Scientist: How does a small protein grip a site where exposed hydrophobic side chains lie among long, charged ones? It has to cover the former without stranding the latter away from water. The target is a sugar fermentation stimulation protein homolog from Eubacteriales, possibly just one domain of it.

The target sequence is: MRIEGELVKAKFVKRLNRFVALVEVDGVQEFAHVPNTGRLKELLVDGAAVMVRKYDKTDRKTRFGLILVRKNGIWVSIDSANAPNRIMYEALVQGKFDKFRDYSEIRREVTVLNSRFDFGLFSEGKEYYIEVKGVTLVENRQGFFPDAPTQRGTRHLEELTKIRQNGKEAGVAFIVQREDADVVRPNDRTDKNFANALRIAAEAGVDLMAYVCKVDAEQRRMDIVREIPVIIK

The starting minibinder, 82 residues long, is: MSWSGIVVFPDSGEDIELEIEEIENEDGDIIKYTLRARRDNRSYKVIVRVPENDDDDDDEDEEEIAFLFIDLLLEFIRLLRQ

Backbone model:
Amino acid sequence: MRIEGELVKAKFVKRLNRFVALVEVDGVQEFAHVPNTGRLKELLVDGAAVMVRKYDKTDRKTRFGLILVRKNGIWVSIDSANAPNRIMYEALVQGKFDKFRDYSEIRREVTVLNSRFDFGLFSEGKEYYIEVKGVTLVENRQGFFPDAPTQRGTRHLEELTKIRQNGKEAGVAFIVQREDADVVRPNDRTDKNFANALRIAAEAGVDLMAYVCKVDAEQRRMDIVREIPVIIK
Amino acid sequence: MSWSGIVVFPDSGEDIELEIEEIENEDGDIIKYTLRARRDNRSYKVIVRVPENDDDDDDEDEEEIAFLFIDLLLEFIRLLRQ
């Protein structure tokens, strides 16, 4: 996946709320959108090297989005709002998954029951629904989701479980937005309800998938480099 | 969740007091933002209500809300610097 837009170097200063941070661009403090609802406490530390997307597509004021954070010599994408879904979509369209080779149609933003899922895959008499989750929290090469409580994420898992119980296929794809993970686990300490819902979904036959991405800030790319296991115990 | 602090603008060195509060419903969804900005004896406050839509991926809505919030911050700062 190409990381689009004009990326500029900045320094992280402080997080003001869930969606907004203060950054320093060329010695000037600027407000930036944070496209990630996670706490990001291990990534967003004062003085951290970051890359911000500069928006200038209208006659309005310059806008910034906080996209990449450097930690321990690697770049991490924190754009969980857009990057995981785009990476998954491009991989599906490119036919990169053998397990999905029999599906002929890919739809985005598919409403089933009371939820909109990121993707639906369709073929004659077959339906497969996919929810995508971005993973940014990694400790000791283990990815954890979520980084903040997510009742909506829990509801999505419960509805995927119902889809599976009704005889349709369903899956959760964890896109790890940094290269330094070997497994993904649910984060029981942050959201036990999500963790339990994930285990119930797996027992019902919902597929659990995880893919690790490498971020190349110089080439402005983010690509899946390996599949890793999801560990639910 | 709330945050308060002073933001110093490098081009003038002006200090503006900001107070930011997020209000959640029982499900943990944010339903309201309160922004207050103050300098000397002048202050501005706004309440931004988030439309309730829990059947949706909230990524696009969050970006729009974030830039709306930033626009309000910049407007209050502009008014307070006059």

Colleague: That binder meets the site with strands, loops and a helix. All structures and outcomes here are computed, so the effects are plausible but unverified by measurement.

Scientist: Take p.Glu24Asp + p.Ala66Pro. Binder Glu24, on the second strand, forms a salt bridge with target Arg18, and helical Ala66 rests against target His33. What happens?

Colleague: The modelled interface deteriorates, and no reliable pose emerges. Proline may disrupt the helix, and aspartate has less reach, but their effects can't be separated. The starting design remains the running best.

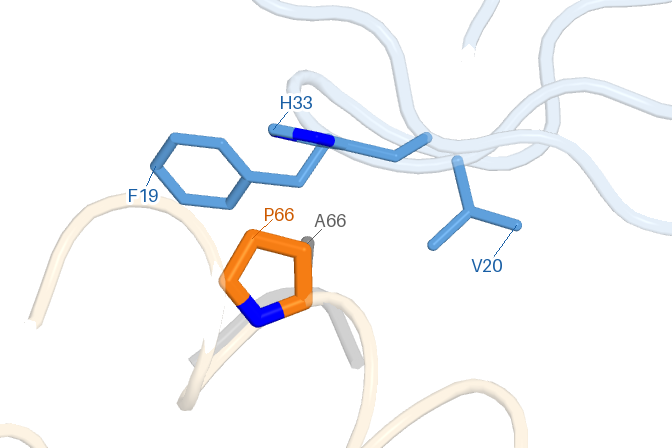
The p.Ala66Pro edit, with the old side chain gray, the new one orange, and target Phe19, Val20 and His33 blue. Throughout, dashed lines are the polar contacts of just the one model drawn; some don't hold up in repeat predictions, and the text doesn't count them.

Scientist: What about p.Pro10Arg? This first-strand proline only grazes target Gly27.

Colleague: It is expected to enhance affinity greatly, and becomes the running best. Arg10 forms a salt bridge with target Glu24, lies against target Gln29 and makes a backbone hydrogen bond to it. The pose shifts, moving binder Trp3 from target Lys14 and Leu16 toward Arg15, Asn17 and Arg18. Arginine probably helps by supplying both a complementary charge and the backbone NH that proline lacks.

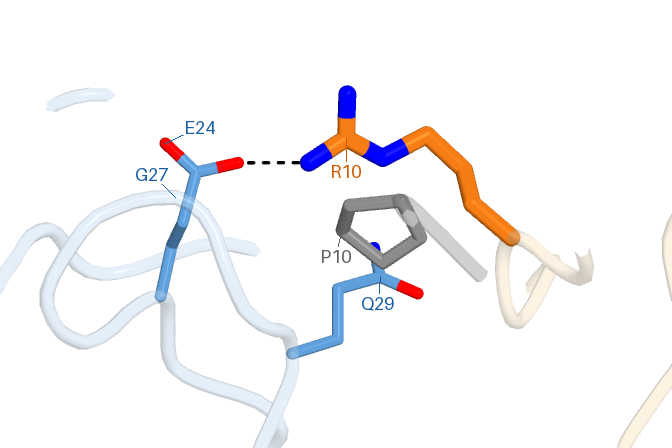
The p.Pro10Arg edit near target Glu24, Gly27 and Gln29, with the old binder superposed on the new pose.

Scientist: With Arg10 carried forward, consider p.Phe67Asp. The helix sets this ring against target His33, Tyr55 and Arg63.

Colleague: The modelled interface deteriorates sharply. The pose shifts, and Asp67 instead touches target Lys61, hydrogen bonding to its backbone. A small carboxylate presumably can't replace the ring's broad surface.

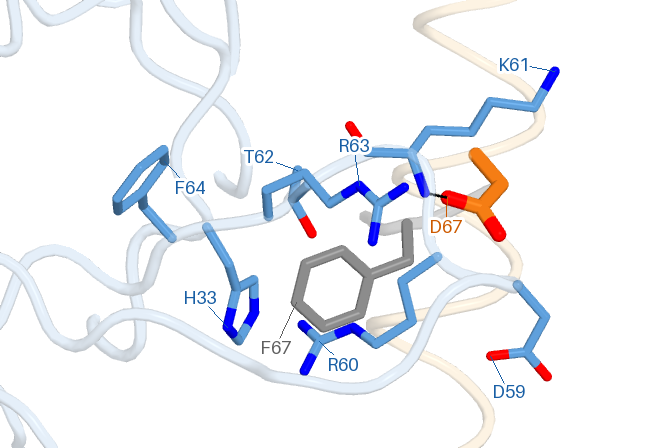
The p.Phe67Asp edit with target His33, Lys61 and Arg63.

Scientist: And p.Tyr33Lys? That third-strand tyrosine leans on target Phe19.

Colleague: This is expected to reduce affinity. Lys33 finds no lasting partner, and binder Ile65 also loses target Phe19. An aromatic neighbour probably suits that ring better than a flexible cation.

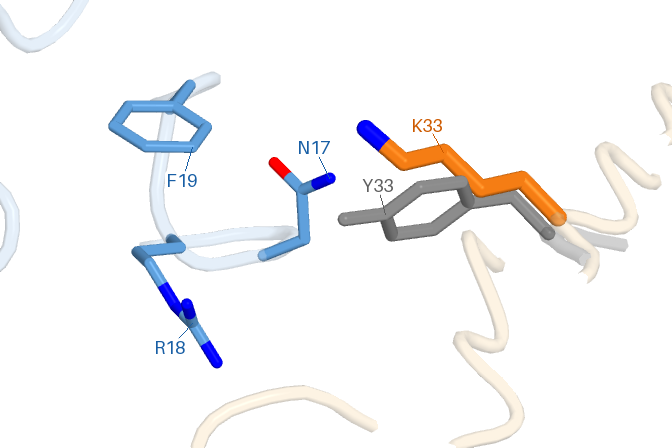
The p.Tyr33Lys edit with target Asn17, Arg18 and Phe19.

Scientist: How does p.Arg10Asp fare, at the residue engaging target Glu24 and Gln29?

Colleague: A large reduction in affinity is predicted. Asp10 keeps no consistent contact and likely repels the target's glutamate. Aspartate has a backbone NH too, so that alone seems insufficient.

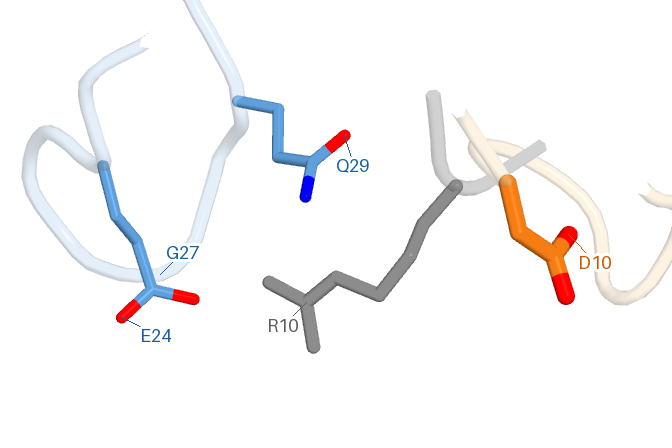
The p.Arg10Asp edit with target Glu24, Gly27 and Gln29.

Scientist: Next is p.Ala66Tyr + p.Phe69Val, both in the helix. Ala66 now touches target Phe19 and His33, while Phe69 covers target Val20.

Colleague: The modelled interface deteriorates markedly. Tyr66 contacts target Val20, Ala32 and His33 and hydrogen bonds to the backbone of His33 and Phe64. Val69 still reaches target Val20, but binder Val7 loses target Leu22. The new contacts may come at the expense of the wider fit.

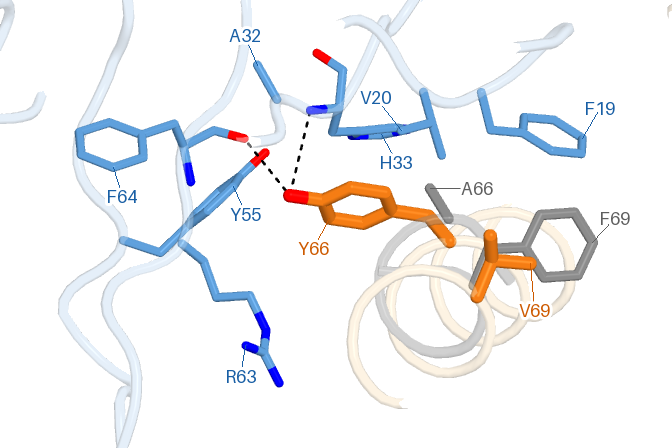
The p.Ala66Tyr + p.Phe69Val mutant with target Phe19, Val20, Ala32, His33 and Phe64.

Scientist: Then what does p.Ala66Tyr do alone, beside target Phe19 and His33?

Colleague: It too is expected to reduce affinity greatly, and its placement is uncertain. Tyrosine therefore does harm without the valine edit, perhaps because the helix approaches too closely for a large ring.

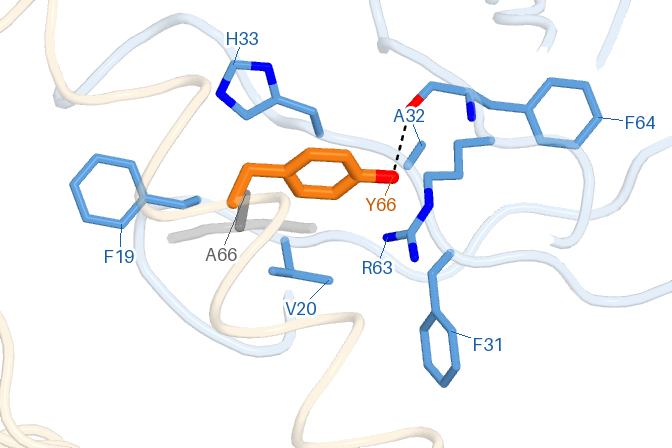
The p.Ala66Tyr edit with target Phe19, Val20 and His33.

Scientist: What of p.Leu74Phe? This helical leucine sits against target Phe31.

Colleague: The modelled interface deteriorates badly, leaving no dependable pose. Both residues are hydrophobic, so I suspect shape: a rigid ring may not fit where branched leucine does.

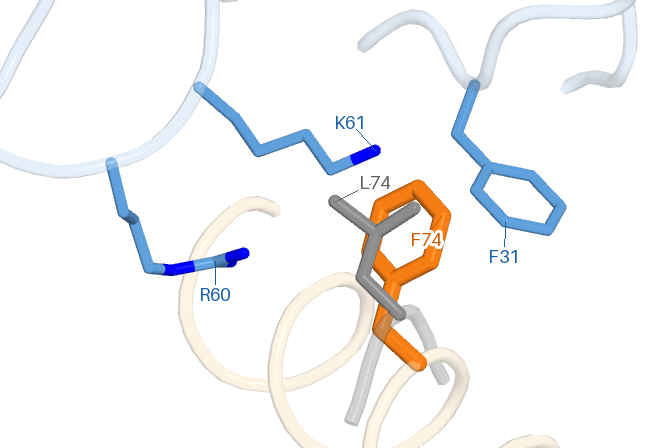
The p.Leu74Phe edit with target Phe31, Arg60 and Lys61.

Scientist: On the second strand, Glu22 pairs with target Arg18. What follows from p.Glu22Arg?

Colleague: Predicted affinity falls steeply, and the binding arrangement is unresolved. The edit removes the salt bridge's acid and probably sets like charges together.

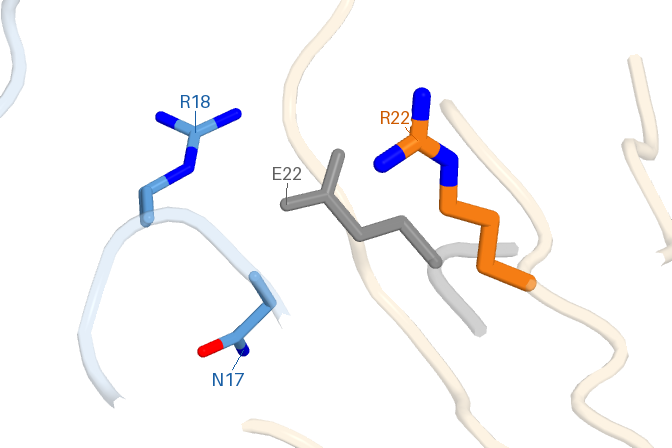
The p.Glu22Arg edit near target Asn17 and Arg18, with the mutant superposed on the earlier pose.

Scientist: And p.Met1Ser + p.Glu22Asp? The terminal methionine touches target Arg39, and Glu22 has that bridge to target Arg18.

Colleague: The modelled interface deteriorates substantially. Neither new residue holds a stable contact. Aspartate keeps the charge but may be too short, although losing methionine could also contribute.

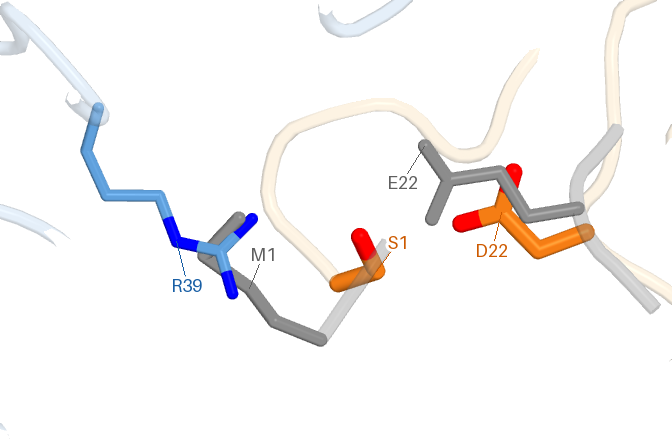
The p.Met1Ser + p.Glu22Asp mutant near target Arg39, with the old binder superposed on the new pose.

Scientist: Suppose p.Glu22Trp puts a ring in place of the acid facing target Arg18.

Colleague: That is expected to reduce affinity considerably, with no trustworthy pose. Tryptophan can stack against arginine, but these mutants together suggest a need for negative charge with glutamate's reach.

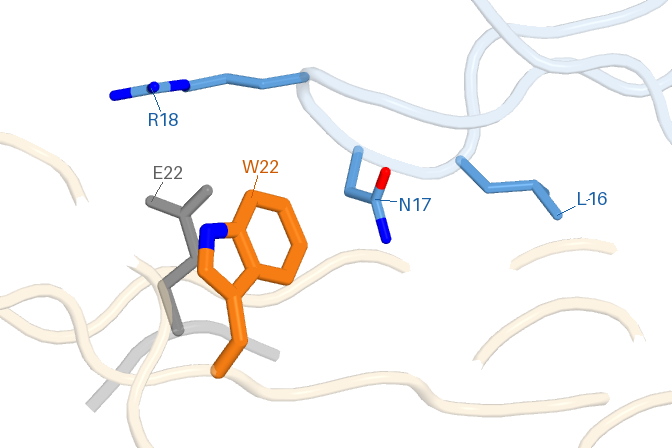
The p.Glu22Trp edit with target Leu16, Asn17 and Arg18.

Scientist: Now p.Phe67Tyr, which adds a hydroxyl to the ring contacting target His33, Tyr55 and Arg63.

Colleague: The modelled interface deteriorates severely. Tyr67 keeps those partners and hydrogen bonds to the backbone of target Phe64, while binder Trp3 loses target Arg15 and Arg39. Accommodating the hydroxyl may disturb the binder's seating, but the local contacts don't explain so large a loss.

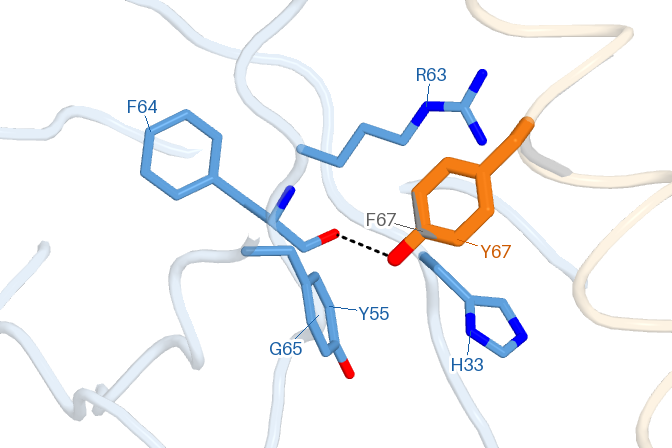
The p.Phe67Tyr edit with target His33, Tyr55, Arg63 and Phe64.

Scientist: How about p.Phe67Met, against those same target residues?

Colleague: A large drop in affinity is expected. Met67 retains the partners, though binder Asp57 loses its salt bridge to target Arg152. Perhaps a flexible chain supports the helix less well than a flat ring.

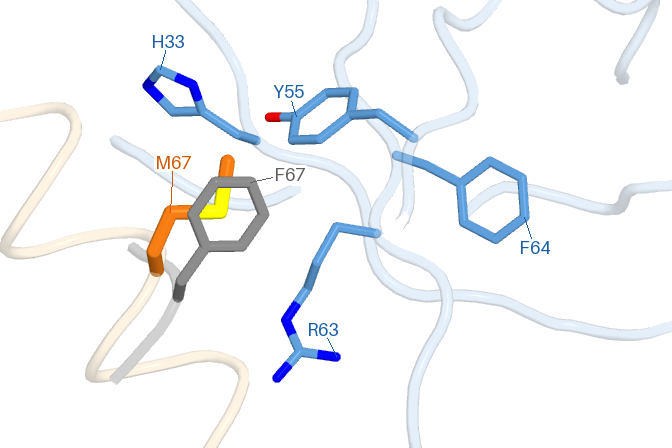
The p.Phe67Met edit with target His33, Tyr55 and Arg63.

Scientist: Consider p.Phe9Ile + p.Phe67Ala. First-strand Phe9 spans target Leu22, Gln29 and Phe31, and Phe67 meets target His33, Tyr55 and Arg63.

Colleague: The modelled interface deteriorates greatly. Ile9 keeps only target Phe31, and Ala67 touches only target Lys61. Both patches probably end up poorly covered, though I can't apportion the loss.

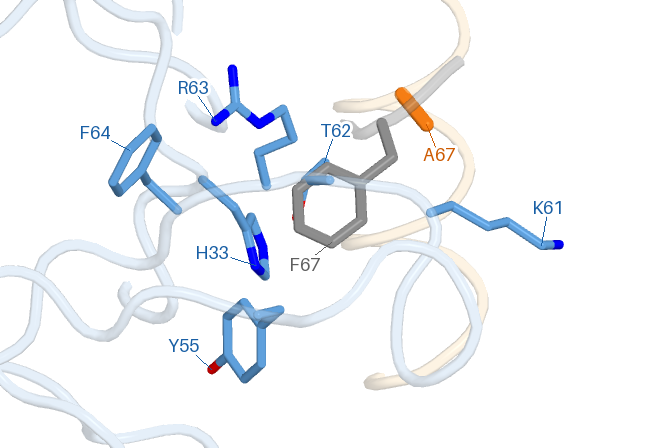
The p.Phe67Ala edit with target His33, Tyr55, Lys61 and Arg63.

Scientist: What about p.Phe67Glu + p.Leu73Tyr? This changes the same ring, along with a helical leucine touching target Phe31.

Colleague: The pair is expected to reduce affinity. In a shifted pose, Glu67 contacts target Arg60 and Lys61 and hydrogen bonds to Thr62 and the Lys61 backbone. Tyr73 touches target Leu16 and Phe31. These contacts may partly offset leaving the ring's old patch, but neither edit is isolated.

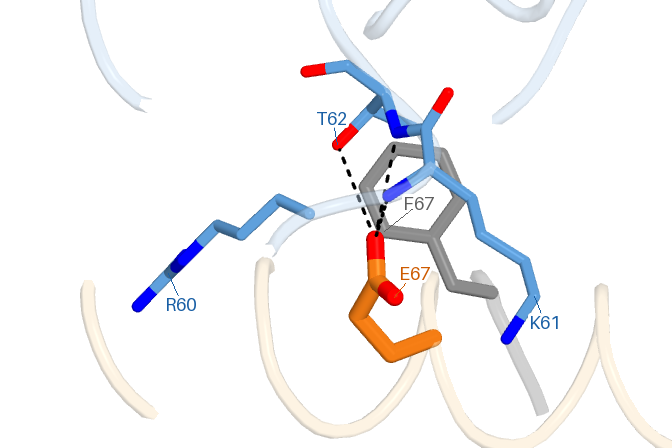
The p.Phe67Glu edit near target Arg60, Lys61 and Thr62, with the old binder superposed on the new pose.

Scientist: And p.Leu73Gln by itself, at that contact with target Phe31?

Colleague: The modelled interface deteriorates strongly, and no convincing pose is found. Burying a polar amide against the ring probably costs hydration without supplying a hydrogen-bond partner.

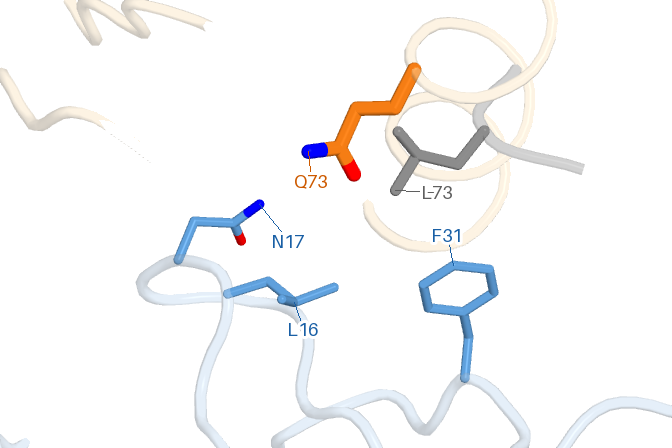
The p.Leu73Gln edit with target Leu16, Asn17 and Phe31.

Scientist: On the first strand, take p.Trp3Phe + p.Val7Ala. Trp3 touches target Arg15, Asn17, Arg18, Gly38 and Arg39, while Val7 touches target Lys14, Leu16 and Leu22.

Colleague: The modelled interface improves, making this the running best. Phe3 gives up only target Gly38, and Ala7 only target Leu22. Binder Gly5 gains a backbone-to-backbone hydrogen bond with target Leu16, and binder Glu22 hydrogen bonds to target Asn17, although binder Asp57 loses target Arg152. Smaller side chains may let the strand settle closer, but the credit belongs to the pair.

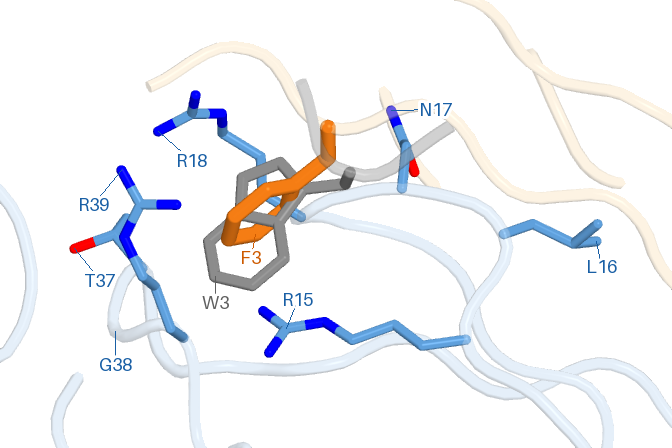
The p.Trp3Phe edit with target Arg15, Asn17, Arg18, Gly38 and Arg39.

Scientist: Building on that, what does p.Phe9Tyr + p.Arg39Leu do? Phe9 contacts target Leu22, Gln29 and Phe31, whereas the binder's third-strand Arg39 has no regular partner.

Colleague: Predicted affinity is essentially unchanged, so the running best stands. Tyr9 keeps the same partners, Leu39 finds none, and binder Ile70 loses target Ala32. The ring seems to do the same job with a hydroxyl attached.

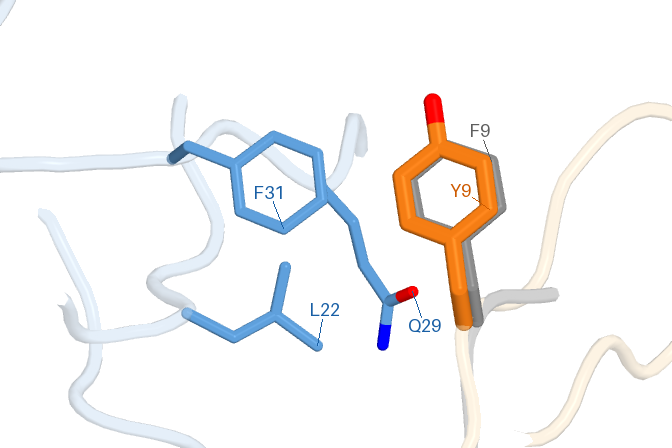
The p.Phe9Tyr edit with target Leu22, Gln29 and Phe31.

Scientist: Which design is best overall?

Colleague: The one carrying p.Trp3Phe + p.Val7Ala + p.Pro10Arg. Its interface is confidently modelled, and it is expected to enhance affinity greatly over the start.

Its sequence is: MSFSGIAVFRDSGEDIELEIEEIENEDGDIIKYTLRARRDNRSYKVIVRVPENDDDDDDEDEEEIAFLFIDLLLEFIRLLRQ

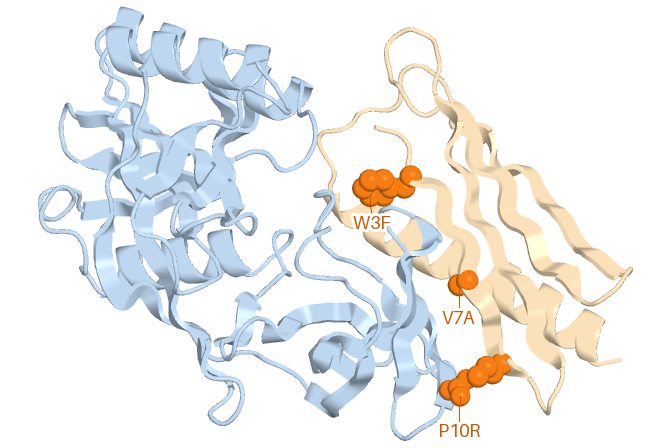
The final complex, with the target pale blue, the binder pale orange and side chains that differ from the start as orange spheres.

Scientist: So what does this target want from a binder?

Colleague: The predictions favor a closely fitted hydrophobic core with complementary charges around it. On the binder's helix, that means small Ala66 beside target Phe19 and His33, Phe67 against target His33, Tyr55 and Arg63, and leucines at 73 and 74 over target Phe31.

On the binder's strands, they favor Arg10 facing target Glu24, Glu22 reaching target Arg18, and Tyr33 against target Phe19. An aromatic at binder position 9 covers target Leu22, Gln29 and Phe31, while Phe3 and Ala7 together seem to permit backbone pairing with target Leu16.

The modelled outcomes argue against reversing those charges, adding bulk at binder positions 66 or 74, putting a polar amide at 73, or replacing Phe67, even with a close relative. An extra hydrogen bond is a poor trade if it unsettles the rest of the fit.